# Fitting a minibinder to a charged and nonpolar helical surface

A surface that mixes charged and nonpolar side chains poses two chemical problems at once. A binder must cover the nonpolar groups while giving partners to any charges it shields from water. The target here, a hemerythrin domain-containing protein from Massilia, presents such a surface, mostly on helices, and the binder has 66 residues.

Target sequence: MRCFVKQRSKEADMNDDNEDLSKRHSWDAINHPLDGLLSDHELVRKLAATWRGSSDKEVRKQAAGQLLQAIHTHSRIEESVFYPRMRDADEAMIAHFEQEHLKVDDLVATLQGMSLDEPQADRLMSEMLDSVLRHIEQEEKEFFPKLESRDMAPVGLEMQSFEANLIHMQAQISDTGARR

Starting binder: RRLRRRANIFRFLGTIDFEAETEAAGLSLSEFLRKNLERFKEEYEEEDPDADDVTFEEFEELFDRF

A model of the two together, with the target as the first chain:
Amino acid sequence: MRCFVKQRSKEADMNDDNEDLSKRHSWDAINHPLDGLLSDHELVRKLAATWRGSSDKEVRKQAAGQLLQAIHTHSRIEESVFYPRMRDADEAMIAHFEQEHLKVDDLVATLQGMSLDEPQADRLMSEMLDSVLRHIEQEEKEFFPKLESRDMAPVGLEMQSFEANLIHMQAQISDTGARR
Amino acid sequence: RRLRRRANIFRFLGTIDFEAETEAAGLSLSEFLRKNLERFKEEYEEEDPDADDVTFEEFEELFDRF
């Protein structure tokens, strides 16, 4: 399943407060592209557990914000690079994943436009996380095994380059106030 | 079909230097979006026969989601 033990790249450099998955992801994504996607999935799982397991409103608010950003960025990378490049492995399953992304994207956008202190935000967060956690489990168990015989290095490099450009453009848009 | 347009538009958006086109070239957001919608249609014409059907409103919405 995994090409090698990731322990050194993650544990040696790991900082639990450093949620910047893109920096950890960039090194692993070059050598082991599915491990980069798995790292994104594990960050989402950790943040979801923090959000669900804490009664501290500030901890929950911070986790929710980090979840929305992580899910958004991860979704764009999959939609723009991973799914199109891997579509021939299982066209029907990729189409199913893409439909799930549409629904999650709407929930993310709604949550980004509201105060995360509202009771409705908690319900939407829970709904979004149920969908996302189910989605990433299906990717890992049903889709990723179909890719084991493929040369993934080109896709891995493309995903890494796309992520860097995406993050850079998001920062530019925020700085210029072009949002809306 | 719609999902393919979404993926293609996001991939295209990932190639744009937003700062260079808006601040350096002086384009308003609306001018930026109209210019890049036309570039998308030209660039994806052969790969996606439905590219010409993308409306400005659809392109703008996806930019906001990007």

All structures, and all judgments of whether binding rises, falls or holds, are computed rather than measured. Each design adds substitutions to the best sequence so far, called the parent.

## The binder's C-terminus and the target's nonpolar patch

The first design combines R to W at position 4 with F to Q at position 66, and its predicted effect on binding is unfavorable. In the parent, R4 on the binder's first helix lies against target R87 despite their like charges; tryptophan finds no lasting contact. The terminal F66 rests on target F162, L166 and M169. Glutamine keeps the backbone hydrogen bonds to target H72 and Q170, but of the nonpolar trio it retains only L166. Either loss could matter, and the parent stays.

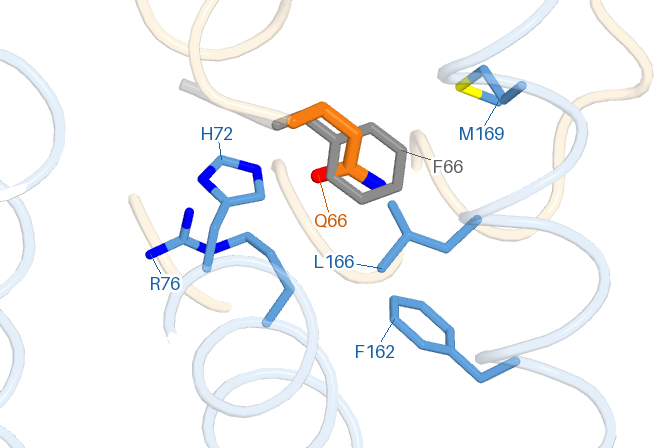
F to Q at binder position 66 near target F162, L166 and M169, with the old side chain gray, the new one orange and target residues blue. Throughout, dashed lines are the polar contacts of just the one model drawn; the discussion ignores those that don't recur across predictions.

The variant with E to D at position 19, A to G at 25, E to A at 45 and F to L at 66 is predicted to bind about as well as the parent. Positions 25 and 45 make no steady target contact, and D19 still reaches target Q172, now hydrogen bonding through backbone. Leucine gives up target F162 but keeps L166 and M169, which suggests that a smaller nonpolar side chain can serve here. The substitutions are not retained.

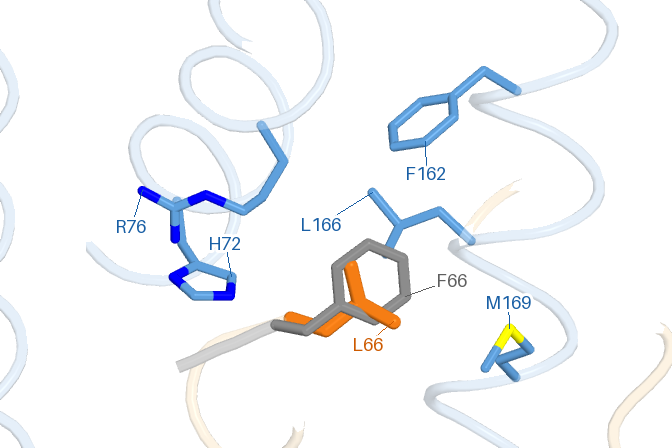
F to L at binder position 66, with target F162, L166 and M169.

With R to H at position 6, F to M at 18, F to M at 63 and F to Y at 66, the modelled complex weakens greatly. No reliable pose emerges, so only the parent's contacts can guide us. There, R6 forms salt bridges with target E79 and D105, which a shorter, mostly neutral histidine is unlikely to reproduce. The three phenylalanines cover the target's nonpolar patch around M169 and I173. Both regions change together, so the cause is unresolved.

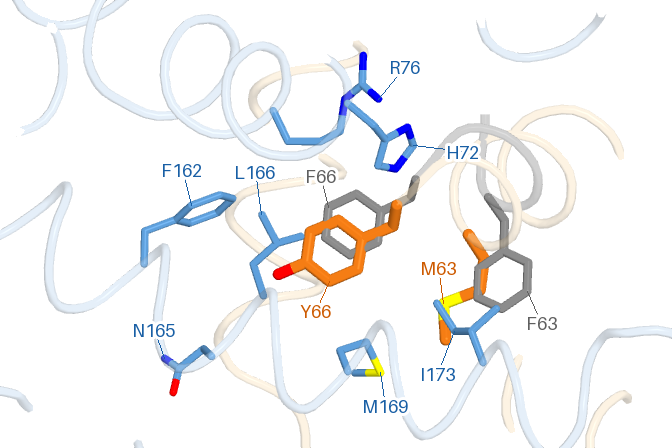
F to Y at binder position 66 and F to M at 63, with target F162, L166, M169 and I173.

## The first helix and the following loop

For A to S at position 7, F to Y at 10, I to L at 16 and D to R at 64, predicted binding is up. Where alanine only grazed the target, S7 hydrogen bonds to the backbone of target E79. Y10 keeps the old contact with target R76 and adds E79. Position 64, previously unengaged, now lies against target A178 and makes a backbone hydrogen bond with R179, while L16 loosens its hold on target M169. Hydroxyl groups plausibly suit the polar surface around target E79, though no substitution can be credited alone. This design becomes the parent.

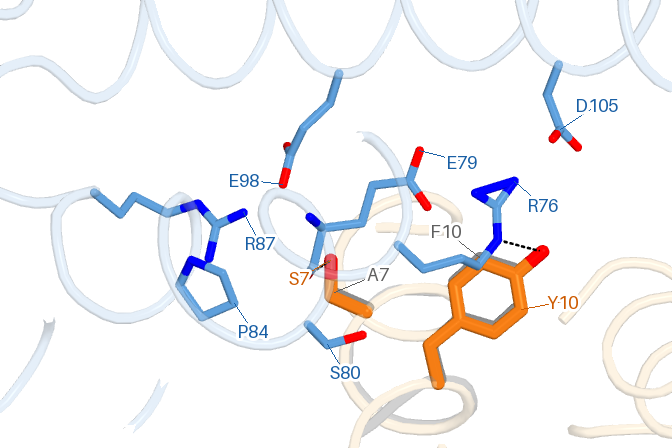
F to Y at binder position 10 and A to S at 7, with target R76, E79, S80 and P84.

Changing R to L at position 2, L to F at 13, L to E at 16 and E to W at 19 gives a large predicted loss of affinity. Positions 2, 13 and 16 lose their marginal contacts. W19 leaves target Q172 for N165 and M169, and the binder's neighboring F18 loses target Q172 and T176. The bulky indole may draw the second helix away from its seat, so that its new contacts come at the expense of existing ones. The parent stays.

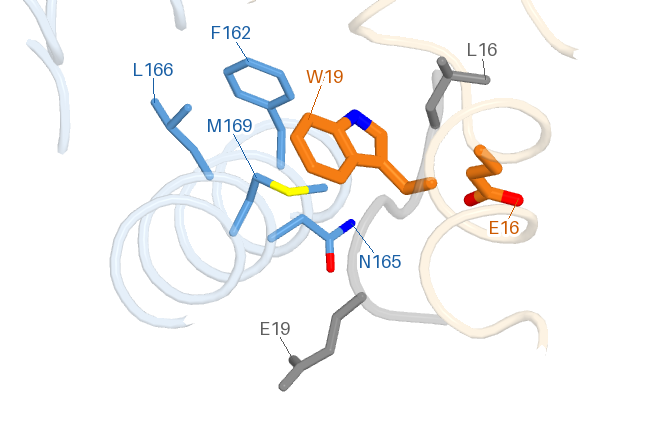
E to W at binder position 19 and L to E at 16, with target N165 and M169 and the old binder laid onto the new pose.

## The arginines and aromatic rings across the interface

In predicted binding, the combination of R to N at position 6, R to Y at 11, R to K at 65 and F to Q at 66 is a long step backward. The complex cannot be placed with confidence. Asparagine lacks the charge for R6's salt bridges, and replacing R11 risks its hydrogen bond to the backbone of target S80. Lysine preserves the charge with which R65 pairs with target D105 and D106, but not its geometry, and glutamine again puts a polar group at the nonpolar patch. The design is discarded.

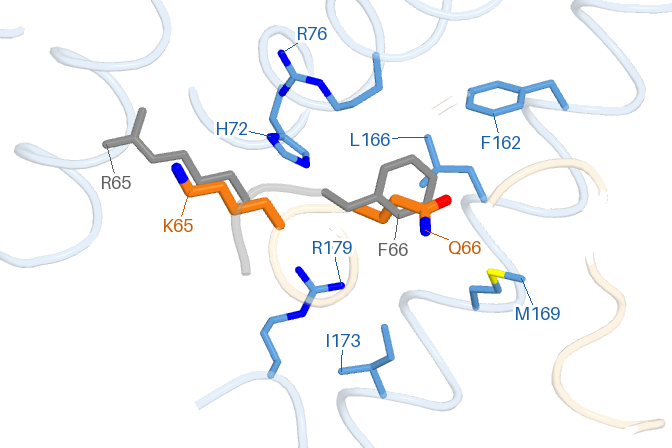
F to Q at binder position 66 and R to K at 65, with target H72, R76, F162, L166 and M169.

For R to E at position 4 with F to M at 63, the computed verdict is unfavorable. Glutamate might seem a natural partner for target R87, yet it makes no steady contact: opposite charge does not guarantee a salt bridge. On the binder's fourth helix, F63 spans target M169 and I173, whereas methionine retains only I173. Either lost contact could explain the result, and the parent stays.

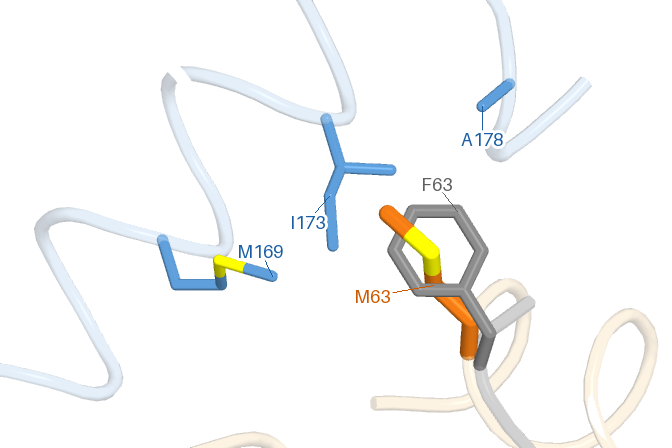
F to M at binder position 63, with target M169, I173 and A178.

The variant with F to Y at position 18 and F to P at 66 is expected to bind far worse. It yields no dependable pose. Tyrosine preserves the ring that lies on target M169, Q172 and T176. Proline is the more drastic change, removing a large nonpolar side chain and constraining a backbone that hydrogen bonds to target H72 and Q170. It is therefore the likelier cause, and the pair is dropped.

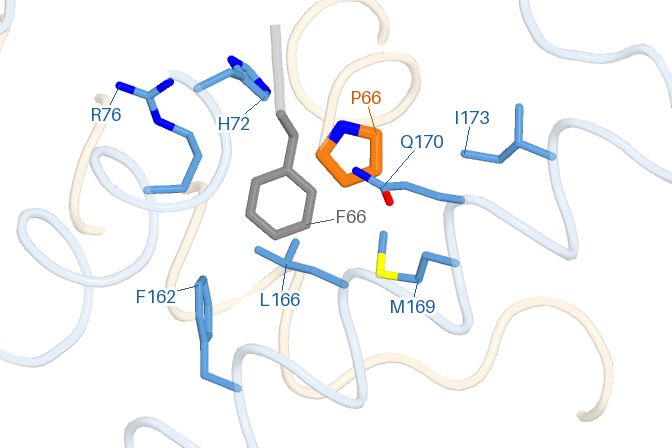
F to P at binder position 66, with target H72, F162, L166, M169 and Q170.

Owing to Y to F at position 10, R to Q at 64, R to K at 65 and F to E at 66 together, the predicted complex weakens sharply. Again no pose is trustworthy. Glutamate would place a charge among the target's nonpolar side chains, at a high cost in lost hydration. That is a plausible cause, though the adjacent arginines and the Y10 hydroxyl disappear too. The parent stays.

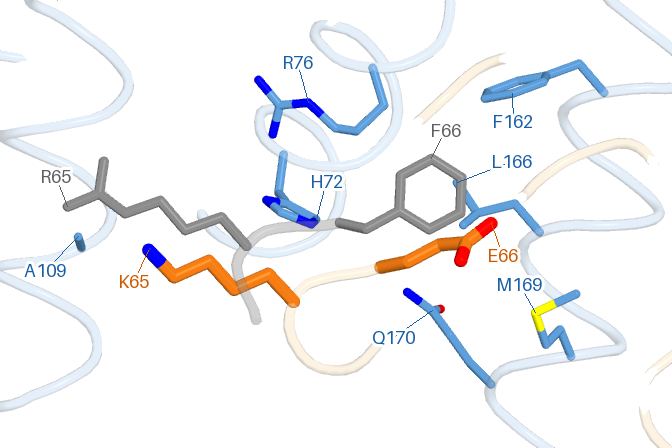
F to E at binder position 66 and R to K at 65, with target H72, R76, F162, L166 and M169.

For R to Y at position 6, S to K at 7, R to Q at 11 and R to S at 65, predicted binding is far down. No convincing arrangement is found. This design keeps the phenylalanines but removes both arginines that pair with target E79, D105 and D106, along with the hydrogen-bonding side chains at 7 and 11. Nonpolar contact alone appears insufficient, and the design is set aside.

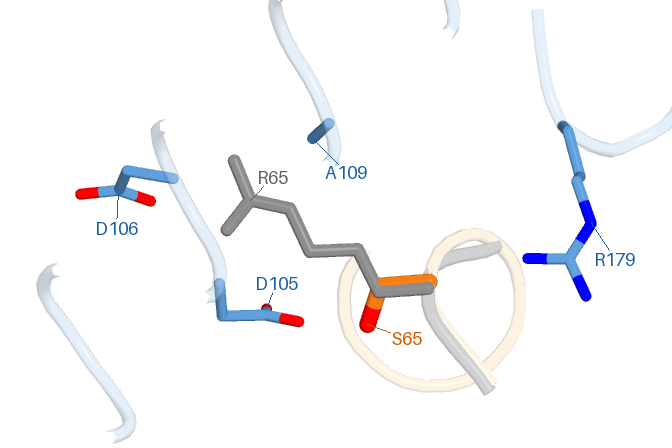
R to S at binder position 65, with target D105, D106 and A109 and the variant laid onto the earlier design's pose.

Changing R to N at position 2, R to N at 6, Y to R at 10 and L to F at 16 also gives a large predicted loss of affinity. There is no reliable pose to inspect. Positions 2 and 16 are peripheral in the parent, so suspicion falls on the loss of R6's salt bridges and on the new R10, which would bring a positive charge beside target R76. The parent stays.

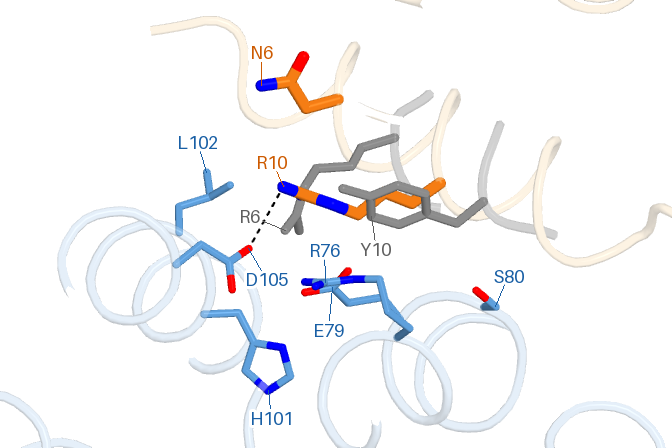
Y to R at binder position 10 and R to N at 6, with target R76, E79, L102 and D105.

## The second helix and the target's Q172

In predicted binding, R to L at position 5 with F to Y at 18 is an improvement over the parent. Neither residue at position 5 contacts the target steadily. Y18, like phenylalanine, lies on target M169, Q172 and T176 and keeps a backbone hydrogen bond with Q172, so the contacts do not explain the gain. Tyrosine is evidently tolerated, which supports blaming proline when the two were paired. Both substitutions pass into the new parent.

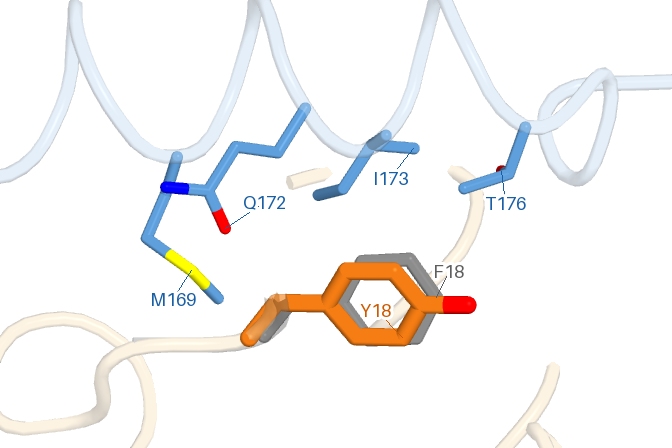
F to Y at binder position 18, with target M169, Q172, I173 and T176.

The computed effect of Y to M at position 10 with Y to F at 18 is unfavorable. M10 keeps target R76 but loses E79. F18 retains its packing but loses the backbone hydrogen bond with target Q172, while binder G14 gains one with N165. Phenylalanine made that Q172 bond in the previous parent, so its loss is not simply a matter of the missing hydroxyl. Both tyrosines are kept.

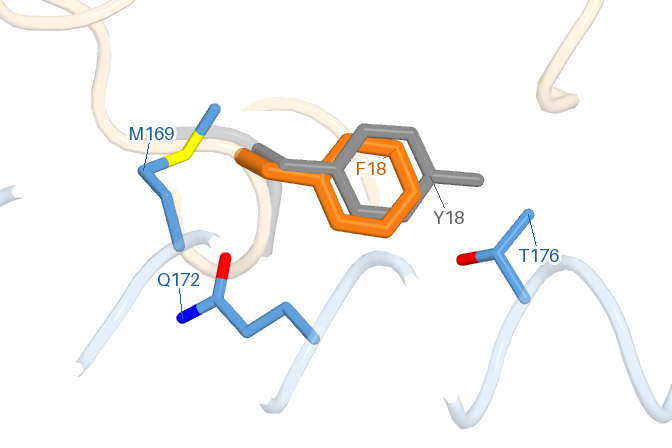
Y to F at binder position 18, with target M169, Q172 and T176.

## The two ends of the binder

The variant with L to V at position 3 and R to N at 4 is predicted to bind about equally well. L3 touches target E98, Q99 and L102, but the shorter valine reaches only E98. N4 merely brushes target R87, and binder F63 picks up target A178. This edge seems forgiving, and close contact with R87 is apparently dispensable, which shifts suspicion toward positions 66 and 63 in the designs with W4 and E4. The parent stays.

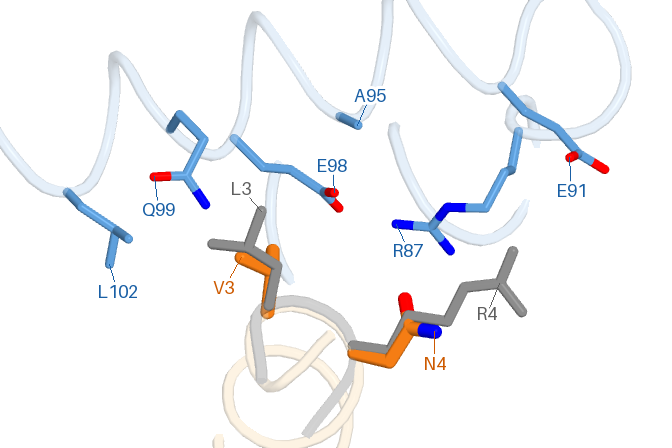
L to V at binder position 3 and R to N at 4, with target R87, E98, Q99 and L102.

With Y to F at position 10 and R to Q at 65, the modelled complex weakens. F10 still touches target R76 and E79. Q65 keeps the backbone hydrogen bonds to target H72 and R76 but loses the salt bridges to D105 and D106. The missing charge is the likelier explanation, and the parent stays.

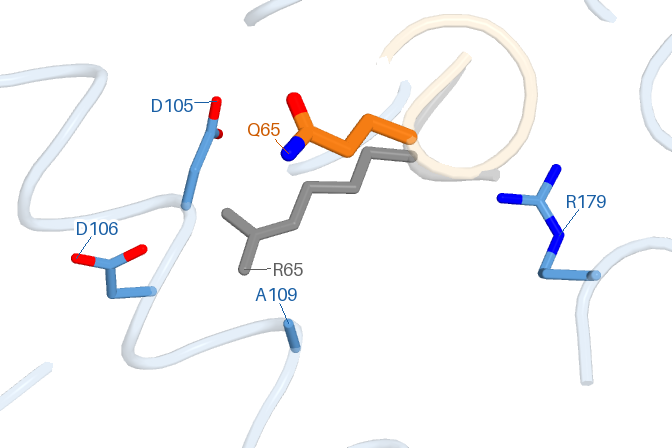
R to Q at binder position 65, with target D105, D106 and A109.

For F to I at position 63 with R to Y at 64, predicted binding is steeply down. Isoleucine keeps target I173 but, like methionine before it, loses M169. Y64 spreads over target A178, R179 and R180 without the backbone hydrogen bond to R179, and binder F66 loses target I173. Extra contact with the target's tail apparently cannot offset poorer coverage of its nonpolar patch. The pair is discarded.

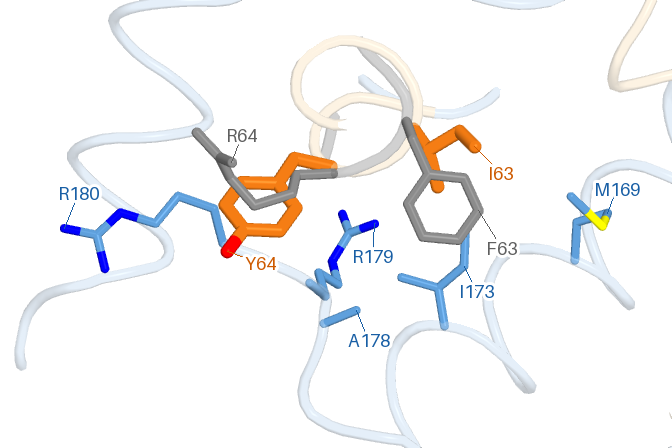
R to Y at binder position 64 and F to I at 63, with target M169, I173, A178, R179 and R180.

Changing L to M at position 3 and R to E at 65 gives a predicted loss of affinity. M3 keeps target E98 and L102 but loses Q99, and binder R4 slips off target R87. E65 retains the backbone hydrogen bonds but replaces the salt bridges with a negative charge near target D105 and D106. Since position 3 tolerated valine, the charge reversal is the more probable cause. The parent stays.

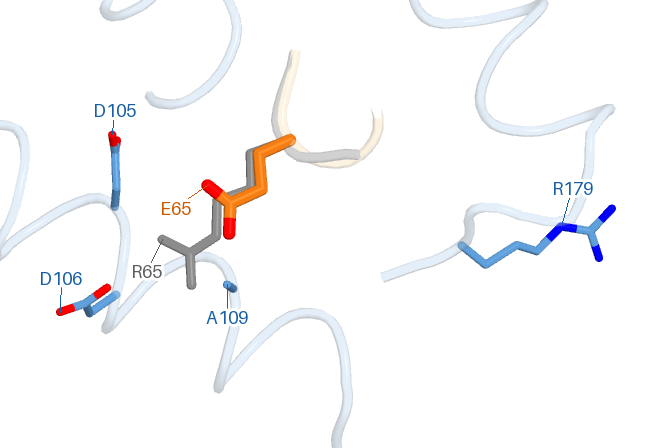
R to E at binder position 65, with target D105, D106 and A109.

## What this target asks of a binder

The best design carries L5, S7, Y10, L16, Y18 and R64 in place of the starting residues. It is predicted to bind far better than the starting binder, with a confidently modelled interface.

Final binder: RRLRLRSNIYRFLGTLDYEAETEAAGLSLSEFLRKNLERFKEEYEEEDPDADDVTFEEFEELFRRF

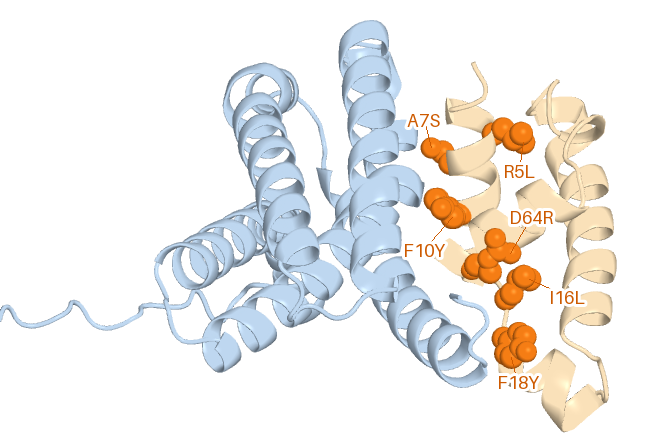
The whole final complex, with the target pale blue, the binder pale orange and side chains that differ from the start as orange spheres.

The predictions favor a binder that serves both of the target's chemistries. Arginines at binder positions 6 and 65 pair with the acidic group of target E79, D105 and D106. Phenylalanines at 63 and 66 cover the patch formed by target F162, L166, M169 and I173, with leucine a possible alternative at 66. Around these, the favored design has serine at 7 and arginine at 11 bonding to target backbone, tyrosine at 10 against target R76 and E79, tyrosine at 18 and an acidic residue at 19 beside target Q172, and arginine at 64 along the target's tail. Positions 3 and 4 allow some latitude.

The predictions disfavor replacing the arginine at 6 or 65, putting a polar residue or proline at 66, giving up the ring at 63, and adding bulk at 19. Because every design changes several residues, these preferences are inferences from combinations rather than isolated effects.